# Designing a nanobody against RecX

The target is the regulatory protein RecX from Vibrionaceae.

Target sequence: MIVRGILTPLIRWPLLLCHYKQELRQKGLDTLLIEQAIEDLDVDWFEICQQAKEKKFSDSLPVDAKEKAKMIRYLQYRGHSMAVIMEILTS

Starting nanobody, numbered sequentially along the chain: EVQLQASGGGLVQAGGSLRLSCAASGRTFSGLSMAWFRQAPGKEREFVTAIRWHNGRTSYTDSVKGRFTISRDNAKNTVYLEMNSLKPEDTAVYYCATIRSLFLGYVYEESDAEYWGQGTQVTVSS

Co-folded model of the target and the binder:
């Protein structure tokens, strides 16, 4: 099943996924199937966040509080949870 | 860059046990997901087992379930593979690798691995 290839762009940006589901509902489409498909994928939300952080910044941990705040703001903007973000930035 | 050093291989009789170690060093996030792969002579490298950094979840290929155990010591940046009840068909070069996958997988492919260690030979005699 090629569900992973279709859904991967959406899971990489959780905020956009949320907006996409809202647009489907506004068009009268049932979003239950896409929500179930995402749940069935068993997404590694930590790895998703880590890859987003590496692409924008680097694989290094922040060197000071200013850099850390910048990374947090960006990752929150993409829709990652604070719990995941903090795990990534302190590990 | 992550550097991986695998060790602990050797010759053992069938039914015996070995413990492999894989130490990670370099610029790393000390909780990288790790896996063991193996390559028997004349065969493709195949997945054996993996452990997730963030929740410790493990997975095993069917042929080693109940006999092999993966574990890790985050303080030492080291992953271990305990191999029990060894069989001649377990003879292979064993490689540790880091895993980068968007999904919580139970079995990984070679293409899911990013960095590889040098192999350590395991030979199981009859």
């Amino acid at each position: 099943m090629i569900v992973r290839g279709i859904l991967t762009p959406l899971i990489r940006w959780p905020l956009l996924l949320c907006h996409y589901k809202q647009e489907l509902r506004q068009k009268g489409l049932d979003t239950l199937l896409i929500e179930q498909a995402i749940e069935d994928l068993d997404v590694d939300w930590f790895e998703i966040c880590q890859q987003a952080k590496e692409k924008k910044f680097s694989d290094s941990l922040p060197v000071d509080a200013k850099e850390k705040a910048k990374m947090i703001r960006y990752l929150q903007y993409r829709g990652h949870s604070m719990a995941v973000i903090m795990e990534i930035l302190t590990s | 860059e992550v550097q991986l050093q695998a060790s602990g291989g050797g010759l053992v009789q069938a039914g015996g046990s070995l413990r492999l170690s894989c130490a990670a060093s370099g610029r790393t996030f000390s909780g990288l997901s790790m896996a063991w792969f193996r390559q028997a002579p004349g065969k493709e490298r195949e997945f054996v087992t993996a452990i997730r950094w963030h929740n410790g979840r493990t997975s095993y290929t069917d042929s080693v379930k109940g006999r092999f155990t993966i574990s890790r010591d985050n303080a030492k940046n080291t992953v271990y593979l305990e191999m029990n009840s060894l069989k001649p068909e377990d003879t292979a070069v064993y490689y540790c690798a880091t895993i980068r996958s968007l999904f919580l997988g139970y079995v990984y492919e070679e293409s899911d691995a990013e960095y590889w260690g040098q192999g350590t030979q395991v030979t199981v005699s009859s």

All structures and binding outcomes here are computed predictions, and none comes from an experiment.

## Round 1: Trp53→Arg

The binder's Trp53, in CDR2, rests against target Phe46 and Ile88. What happens when arginine takes its place?

Result: The variant is predicted to bind better and becomes the working design. Arg53 contacts target Gln50 and forms salt bridges with Glu47 and Glu54, which probably suits this acidic patch. Binder His54 gains contact with target Gln50 and Ile88, while binder Arg100 loses its bridge to Glu47.

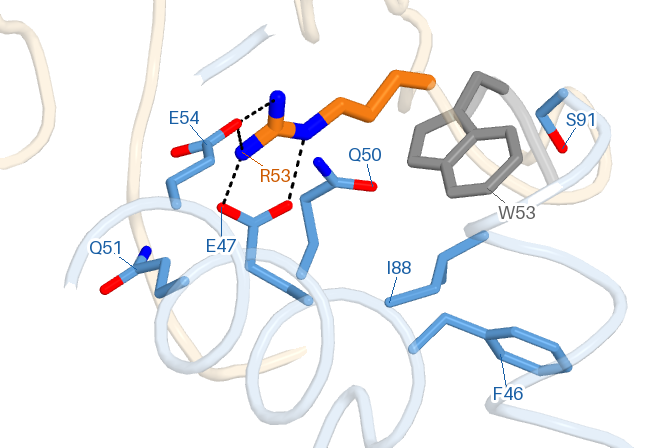
Trp53→Arg, with the old side chain gray, the new one orange, and target residues including Phe46, Glu47 and Glu54 blue. These views use one predicted model apiece and draw its polar contacts as dashes; some don't hold up in repeat predictions, and the text doesn't count them.

## Round 2: Ser30→Arg/Phe103→Gly

Binder Ser30, in CDR1, grazes target Ser91, while Phe103, in CDR3, nestles among target Arg4, Ile11, Leu41 and Val43. How does this pair of mutations fare?

Result: It is predicted to impair binding greatly. Arg30 finds no lasting partner, and Gly103 makes only a backbone hydrogen bond with target Asp44. Emptying a largely hydrophobic site is a likely cause, though neither mutation is tested alone.

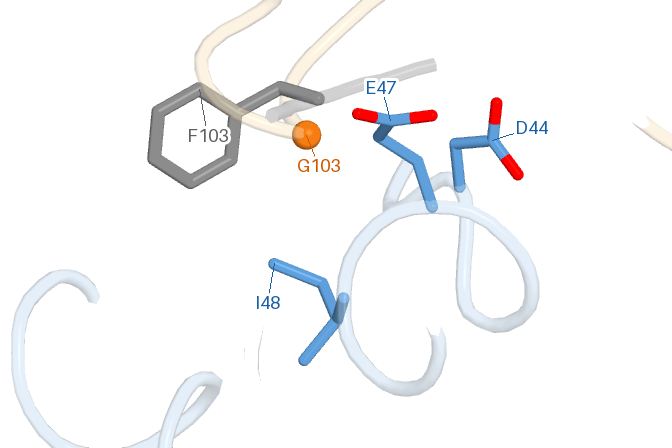
Phe103→Gly in overlaid binders, with target Asp44, Glu47 and Ile48.

## Round 3: Ser33→Ile

Binder Ser33, in CDR1, only brushes target Glu47. What does a larger, branched side chain do here?

Result: This is a much poorer predicted binder. Ile33 makes no steady target contact, and binder Arg53 loses its salt bridges, although Arg100 regains target Glu47. The added bulk may disturb the neighboring loops.

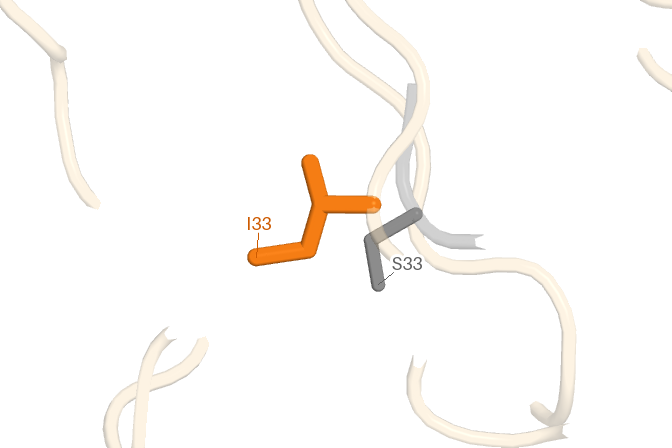
Ser33→Ile, with no target residue near enough to draw.

## Round 4: Ser30→Asn/Ser101→His

Binder Ser30 and Ser101 lightly touch target Ser91 and Glu47, respectively. Does changing them matter?

Result: The mutations are expected to reduce affinity. Asn30 has no stable contact and His101 still only skims Glu47, so the contacts do not explain the decline.

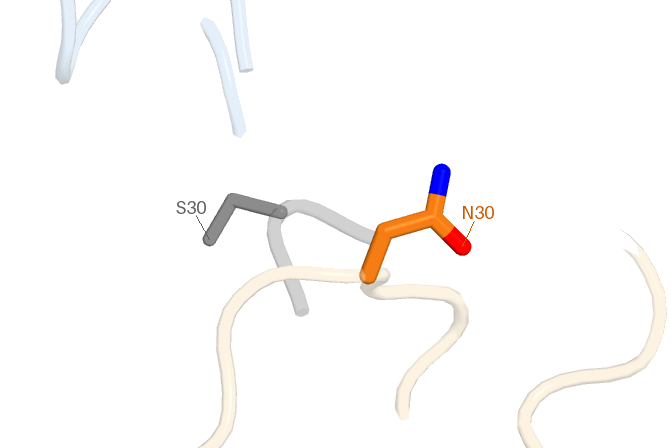
Ser30→Asn in overlaid binders, with no target residue in range.

## Round 5: His54→Ala

Binder His54, in CDR2, lies against target Phe46, Gln50 and Ile88 and hydrogen-bonds to Gln50. What follows from trimming it to alanine?

Result: The variant is predicted to bind worse. Ala54 reaches only Phe46, suggesting that this surface favors a side chain large enough to span it.

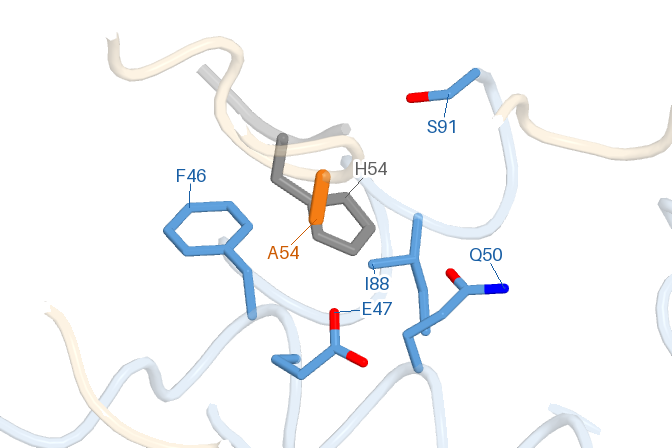
His54→Ala beside target Phe46, Gln50 and Ile88.

## Round 6: Arg53→Trp/Leu102→Ile/Leu104→Arg

Binder Arg53 pairs with target Glu47 and Glu54. In CDR3, Leu102 touches target Arg12 and Ile48, Leu104 touches target Asp42 and Asp44, and both hydrogen-bond through their backbones. How do these mutations play out together?

Result: They are expected to hurt binding badly. The variant cannot be placed reliably on the target, so its contacts are unknown. Restoring Trp53 undoes the gain of round 1, but the CDR3 changes may also contribute.

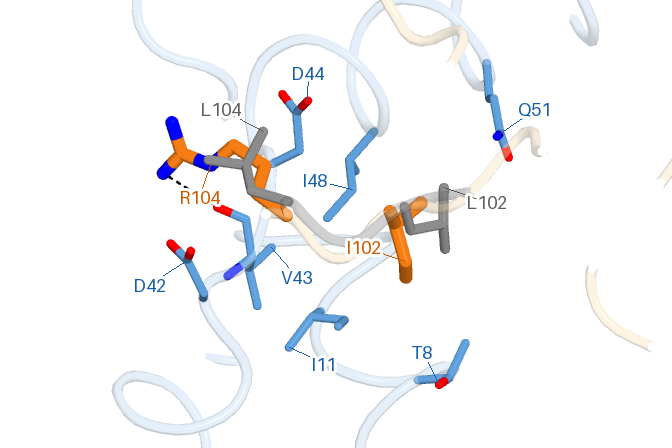
Leu102→Ile/Leu104→Arg near target Asp42, Asp44 and Ile48.

## Round 7: Arg100→Phe

Binder Arg100, in CDR3, contacts and hydrogen-bonds with target Gln51 and forms a salt bridge with Glu54. What if an aromatic ring replaces it?

Result: The mutation is predicted to impair binding. Phe100 still leans on Gln51, but the hydrogen bond and salt bridge disappear, which probably accounts for the cost.

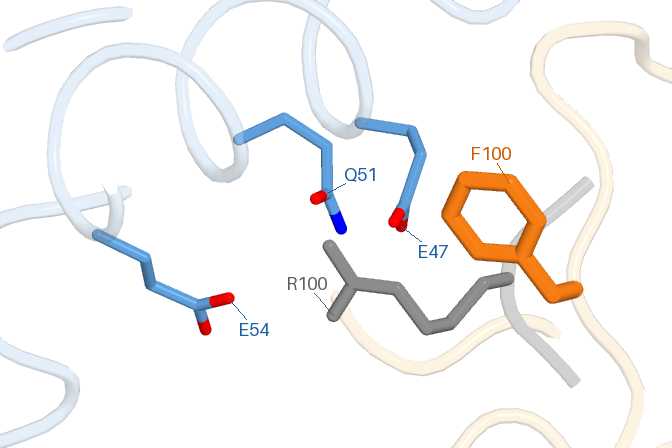
Arg100→Phe with target Glu47, Gln51 and Glu54.

## Round 8: Phe29→Tyr/Leu104→Tyr

Binder Phe29, in CDR1, now only grazes target Asp59. Binder Leu104 lies along target Asp42 and Asp44, with a backbone hydrogen bond to Asp42. What do tyrosines do at these positions?

Result: The pair is expected to enhance affinity and enters the working design. Tyr29 settles against target Asp59 and Ser60. Tyr104 keeps the leucine's contacts, adds target Val43 and hydrogen-bonds to Asp44. A ring with a polar tip plausibly suits both acidic sites, though the credit cannot be divided.

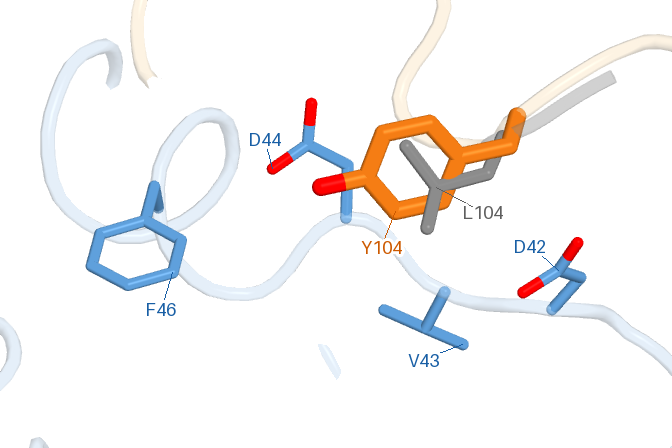
Leu104→Tyr alongside target Asp42, Val43 and Asp44.

## Round 9: His54→Trp/Leu102→Tyr/Gly105→Asp

Binder His54 meets target Phe46, Gln50 and Ile88, binder Leu102 meets target Arg12 and Ile48, and Gly105 in CDR3 has no steady partner. What comes of enlarging all three?

Result: This is a better predicted binder, and it becomes the working design. Trp54 extends to target Glu87 but lacks the hydrogen bond to Gln50. Tyr102 adds contact with target Thr8 and Gln51 and hydrogen-bonds to Arg12 and Gln51, while Asp105 forms a salt bridge with target Arg4. Together these gains seem to outweigh binder Tyr29 losing target Ser60 and binder Arg53 losing target Glu47 and Gln50.

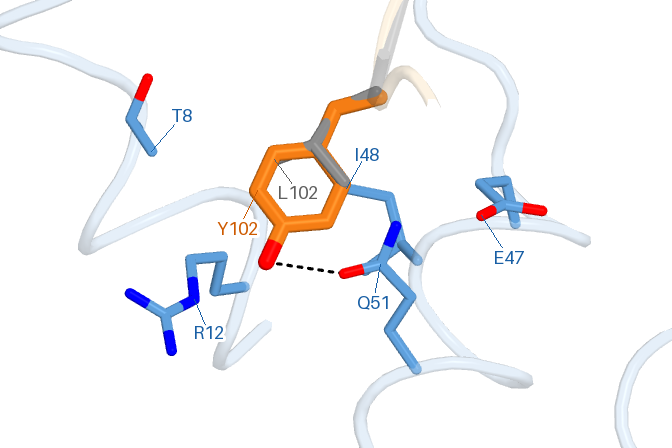
Leu102→Tyr among target Thr8, Arg12, Ile48 and Gln51.

## Round 10: Arg52→Asn/Arg57→Lys/Phe103→Tyr

In CDR2, Arg52 and Arg57 form salt bridges with target Asp44 and Asp42, respectively. Binder Phe103 occupies the site around target Ile11 and Leu41. How does this combination affect binding?

Result: The variant is predicted to bind far worse. Asn52 offers Asp44 only a hydrogen bond, Lys57 keeps its bridge, and Tyr103 retains the ring's contacts while hydrogen-bonding to target Thr8. The lost charge at 52 or a hydroxyl in mostly nonpolar surroundings could be responsible.

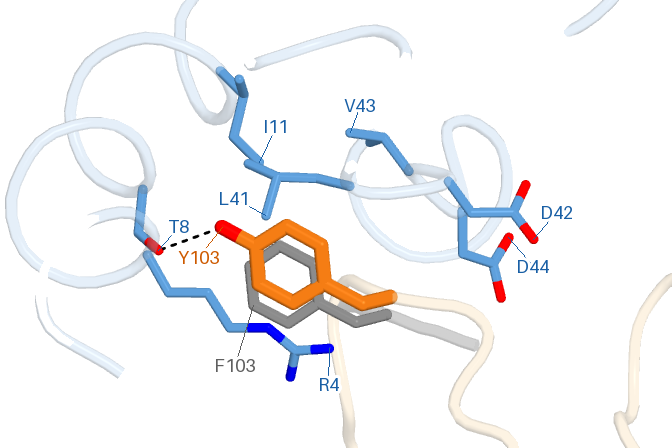
Phe103→Tyr with target Arg4, Thr8, Ile11, Leu41 and Val43.

## Round 11: Tyr29→Leu/Tyr104→Thr

Binder Tyr29 rests on target Asp59 and Leu61, and binder Tyr104 covers target Asp42 through Asp44. What happens with smaller side chains?

Result: A large drop in affinity is expected. No dependable model of the complex emerges, so lost aromatic contact is only a possible explanation.

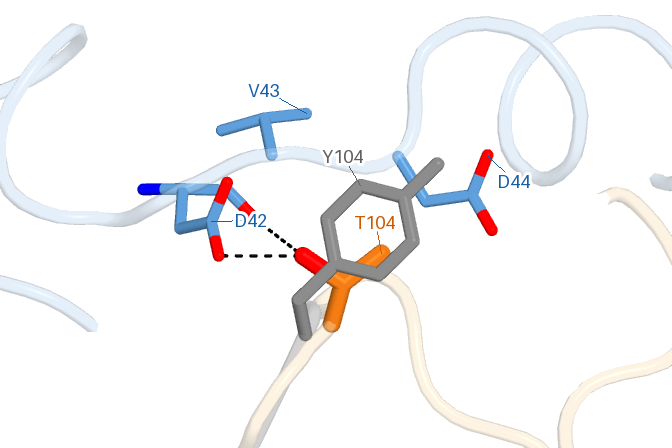
Tyr104→Thr beside target Asp42, Val43 and Asp44.

## Round 12: Arg52→Glu/Arg53→Thr

Binder Arg52 pairs with target Asp44, while Arg53 now hydrogen-bonds to the backbone of target Ser91. What does shifting the charge of CDR2 do?

Result: The mutations are predicted to impair binding severely, and the binder's placement is uncertain. Repulsion between Glu52 and the target's acidic residues is plausible, but Thr53 may share the blame.

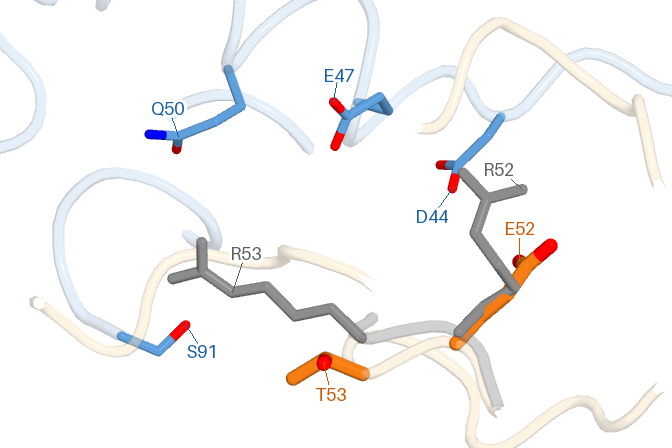
Arg52→Glu/Arg53→Thr in overlaid binders, with target Asp44, Glu47 and Ser91.

## Round 13: Arg100→Lys

Binder Arg100 now forms salt bridges with target Glu47 and Glu54. How does lysine compare?

Result: Predicted binding is essentially unchanged, and the working design keeps arginine. Lys100 holds Glu54 and touches target Gln51, while Glu47 hydrogen-bonds to binder Trp54 instead. Taken with round 7, this suggests that positive charge matters more here than exact shape.

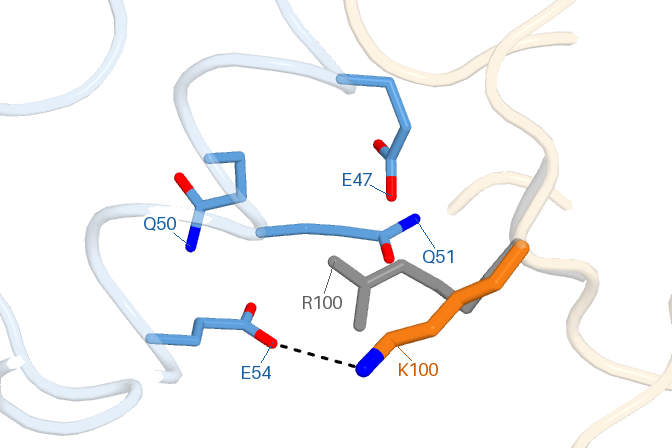
Arg100→Lys facing target Glu47, Gln51 and Glu54.

## Round 14: Tyr29→Ala/Phe103→Asn

Binder Tyr29 contacts target Asp59 and Leu61, and binder Phe103 contacts target Arg4, Ile11, Leu41 and Val43. What follows when both rings are replaced?

Result: The variant is a far poorer predicted binder. Ala29 loses steady contact, Asn103 only hydrogen-bonds to the backbone of Leu41, and binder Tyr102 loses its hydrogen bonds to target Arg12 and Gln51. The new polar contact apparently cannot make up for these combined losses.

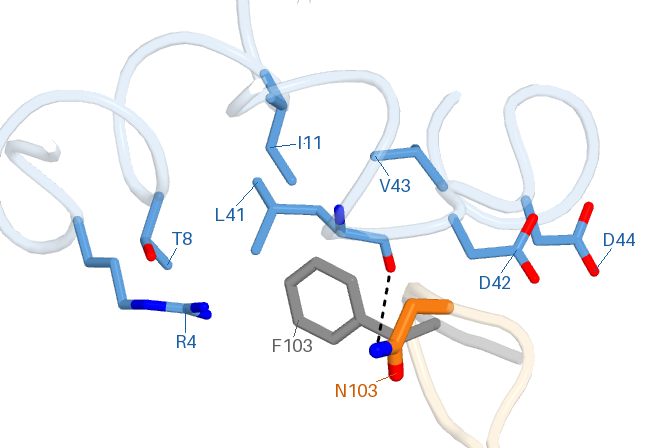
Phe103→Asn among target Arg4, Ile11, Leu41 and Val43.

## Round 15: Tyr29→Ile/Arg52→Tyr/Arg57→Tyr

Binder Tyr29 sits against target Asp59 and Leu61, while binder Arg52 and Arg57 pair with target Asp44 and Asp42. How do an isoleucine and two tyrosines fare?

Result: They are expected to reduce affinity sharply. The bound arrangement is too uncertain to read, although neutral tyrosines cannot form the arginines' salt bridges, which may contribute.

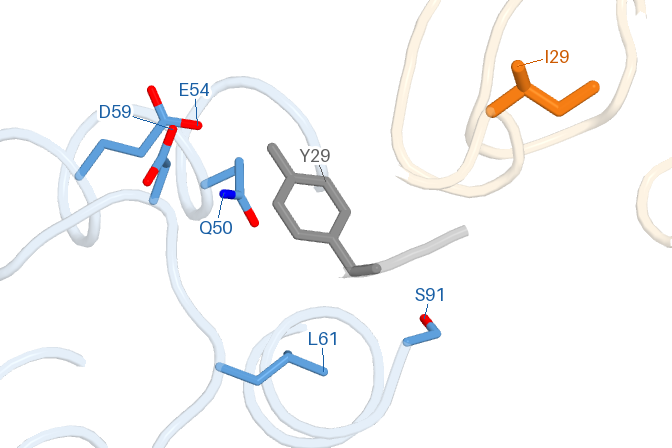
Tyr29→Ile in overlaid binders, with target Asp59, Leu61 and Ser91.

## Round 16: Ser30→Met/Arg100→Pro

Binder Ser30 skims target Ser91, and binder Arg100 bridges to target Glu47 and Glu54. What do methionine and proline bring?

Result: The variant is predicted to bind much worse, with no trustworthy placement on the target. Proline removes the charge and restricts the backbone, possibly distorting CDR3, but an effect of Met30 cannot be excluded.

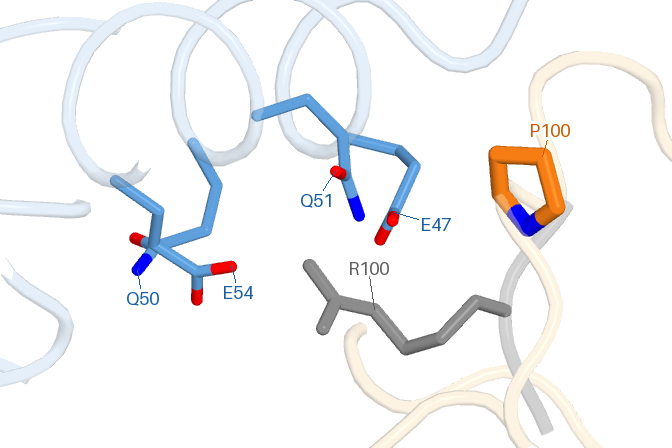
Arg100→Pro near target Glu47, Gln51 and Glu54.

## What the predictions favor

The best design is the working design from round 9, carrying Phe29→Tyr/Trp53→Arg/His54→Trp/Leu102→Tyr/Leu104→Tyr/Gly105→Asp. It is predicted to bind far better than the starting nanobody, and its interface is modelled with moderate confidence.

Final sequence: EVQLQASGGGLVQAGGSLRLSCAASGRTYSGLSMAWFRQAPGKEREFVTAIRRWNGRTSYTDSVKGRFTISRDNAKNTVYLEMNSLKPEDTAVYYCATIRSYFYDYVYEESDAEYWGQGTQVTVSS

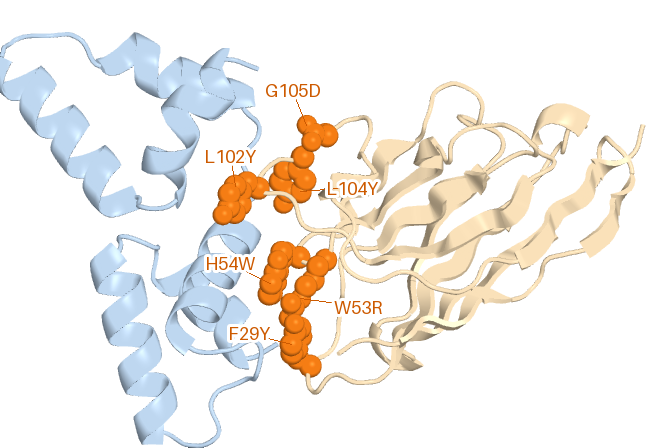
The final complex, with the target pale blue, the binder pale orange and side chains that differ from the start as orange spheres.

The predictions favor an aromatic stretch in CDR3. Binder Tyr102 reaches target Arg12 and Gln51, Phe103 covers target Ile11, Leu41 and Val43, and Tyr104 follows target Asp42 through Asp44, with backbone hydrogen bonds from 102 and 104 securing the loop. Rings also appear to suit binder position 54, against target Phe46 and Ile88, and position 29, against target Asp59 and Leu61.

Around these, complementary charge is favored: binder Arg52 and Arg57 opposite target Asp44 and Asp42, arginine or lysine at 100 opposite target Glu54, and Asp105 opposite target Arg4. Arginine is preferred to tryptophan at 53, although its early salt bridges do not persist.

Many of these preferences rest on combined mutations and remain inferences. With that caution, the predictions argue against shrinking the binder's interface rings, removing positive charges that face the target's acids, or adding bulk at Ser33, where even a residue that scarcely meets the target matters.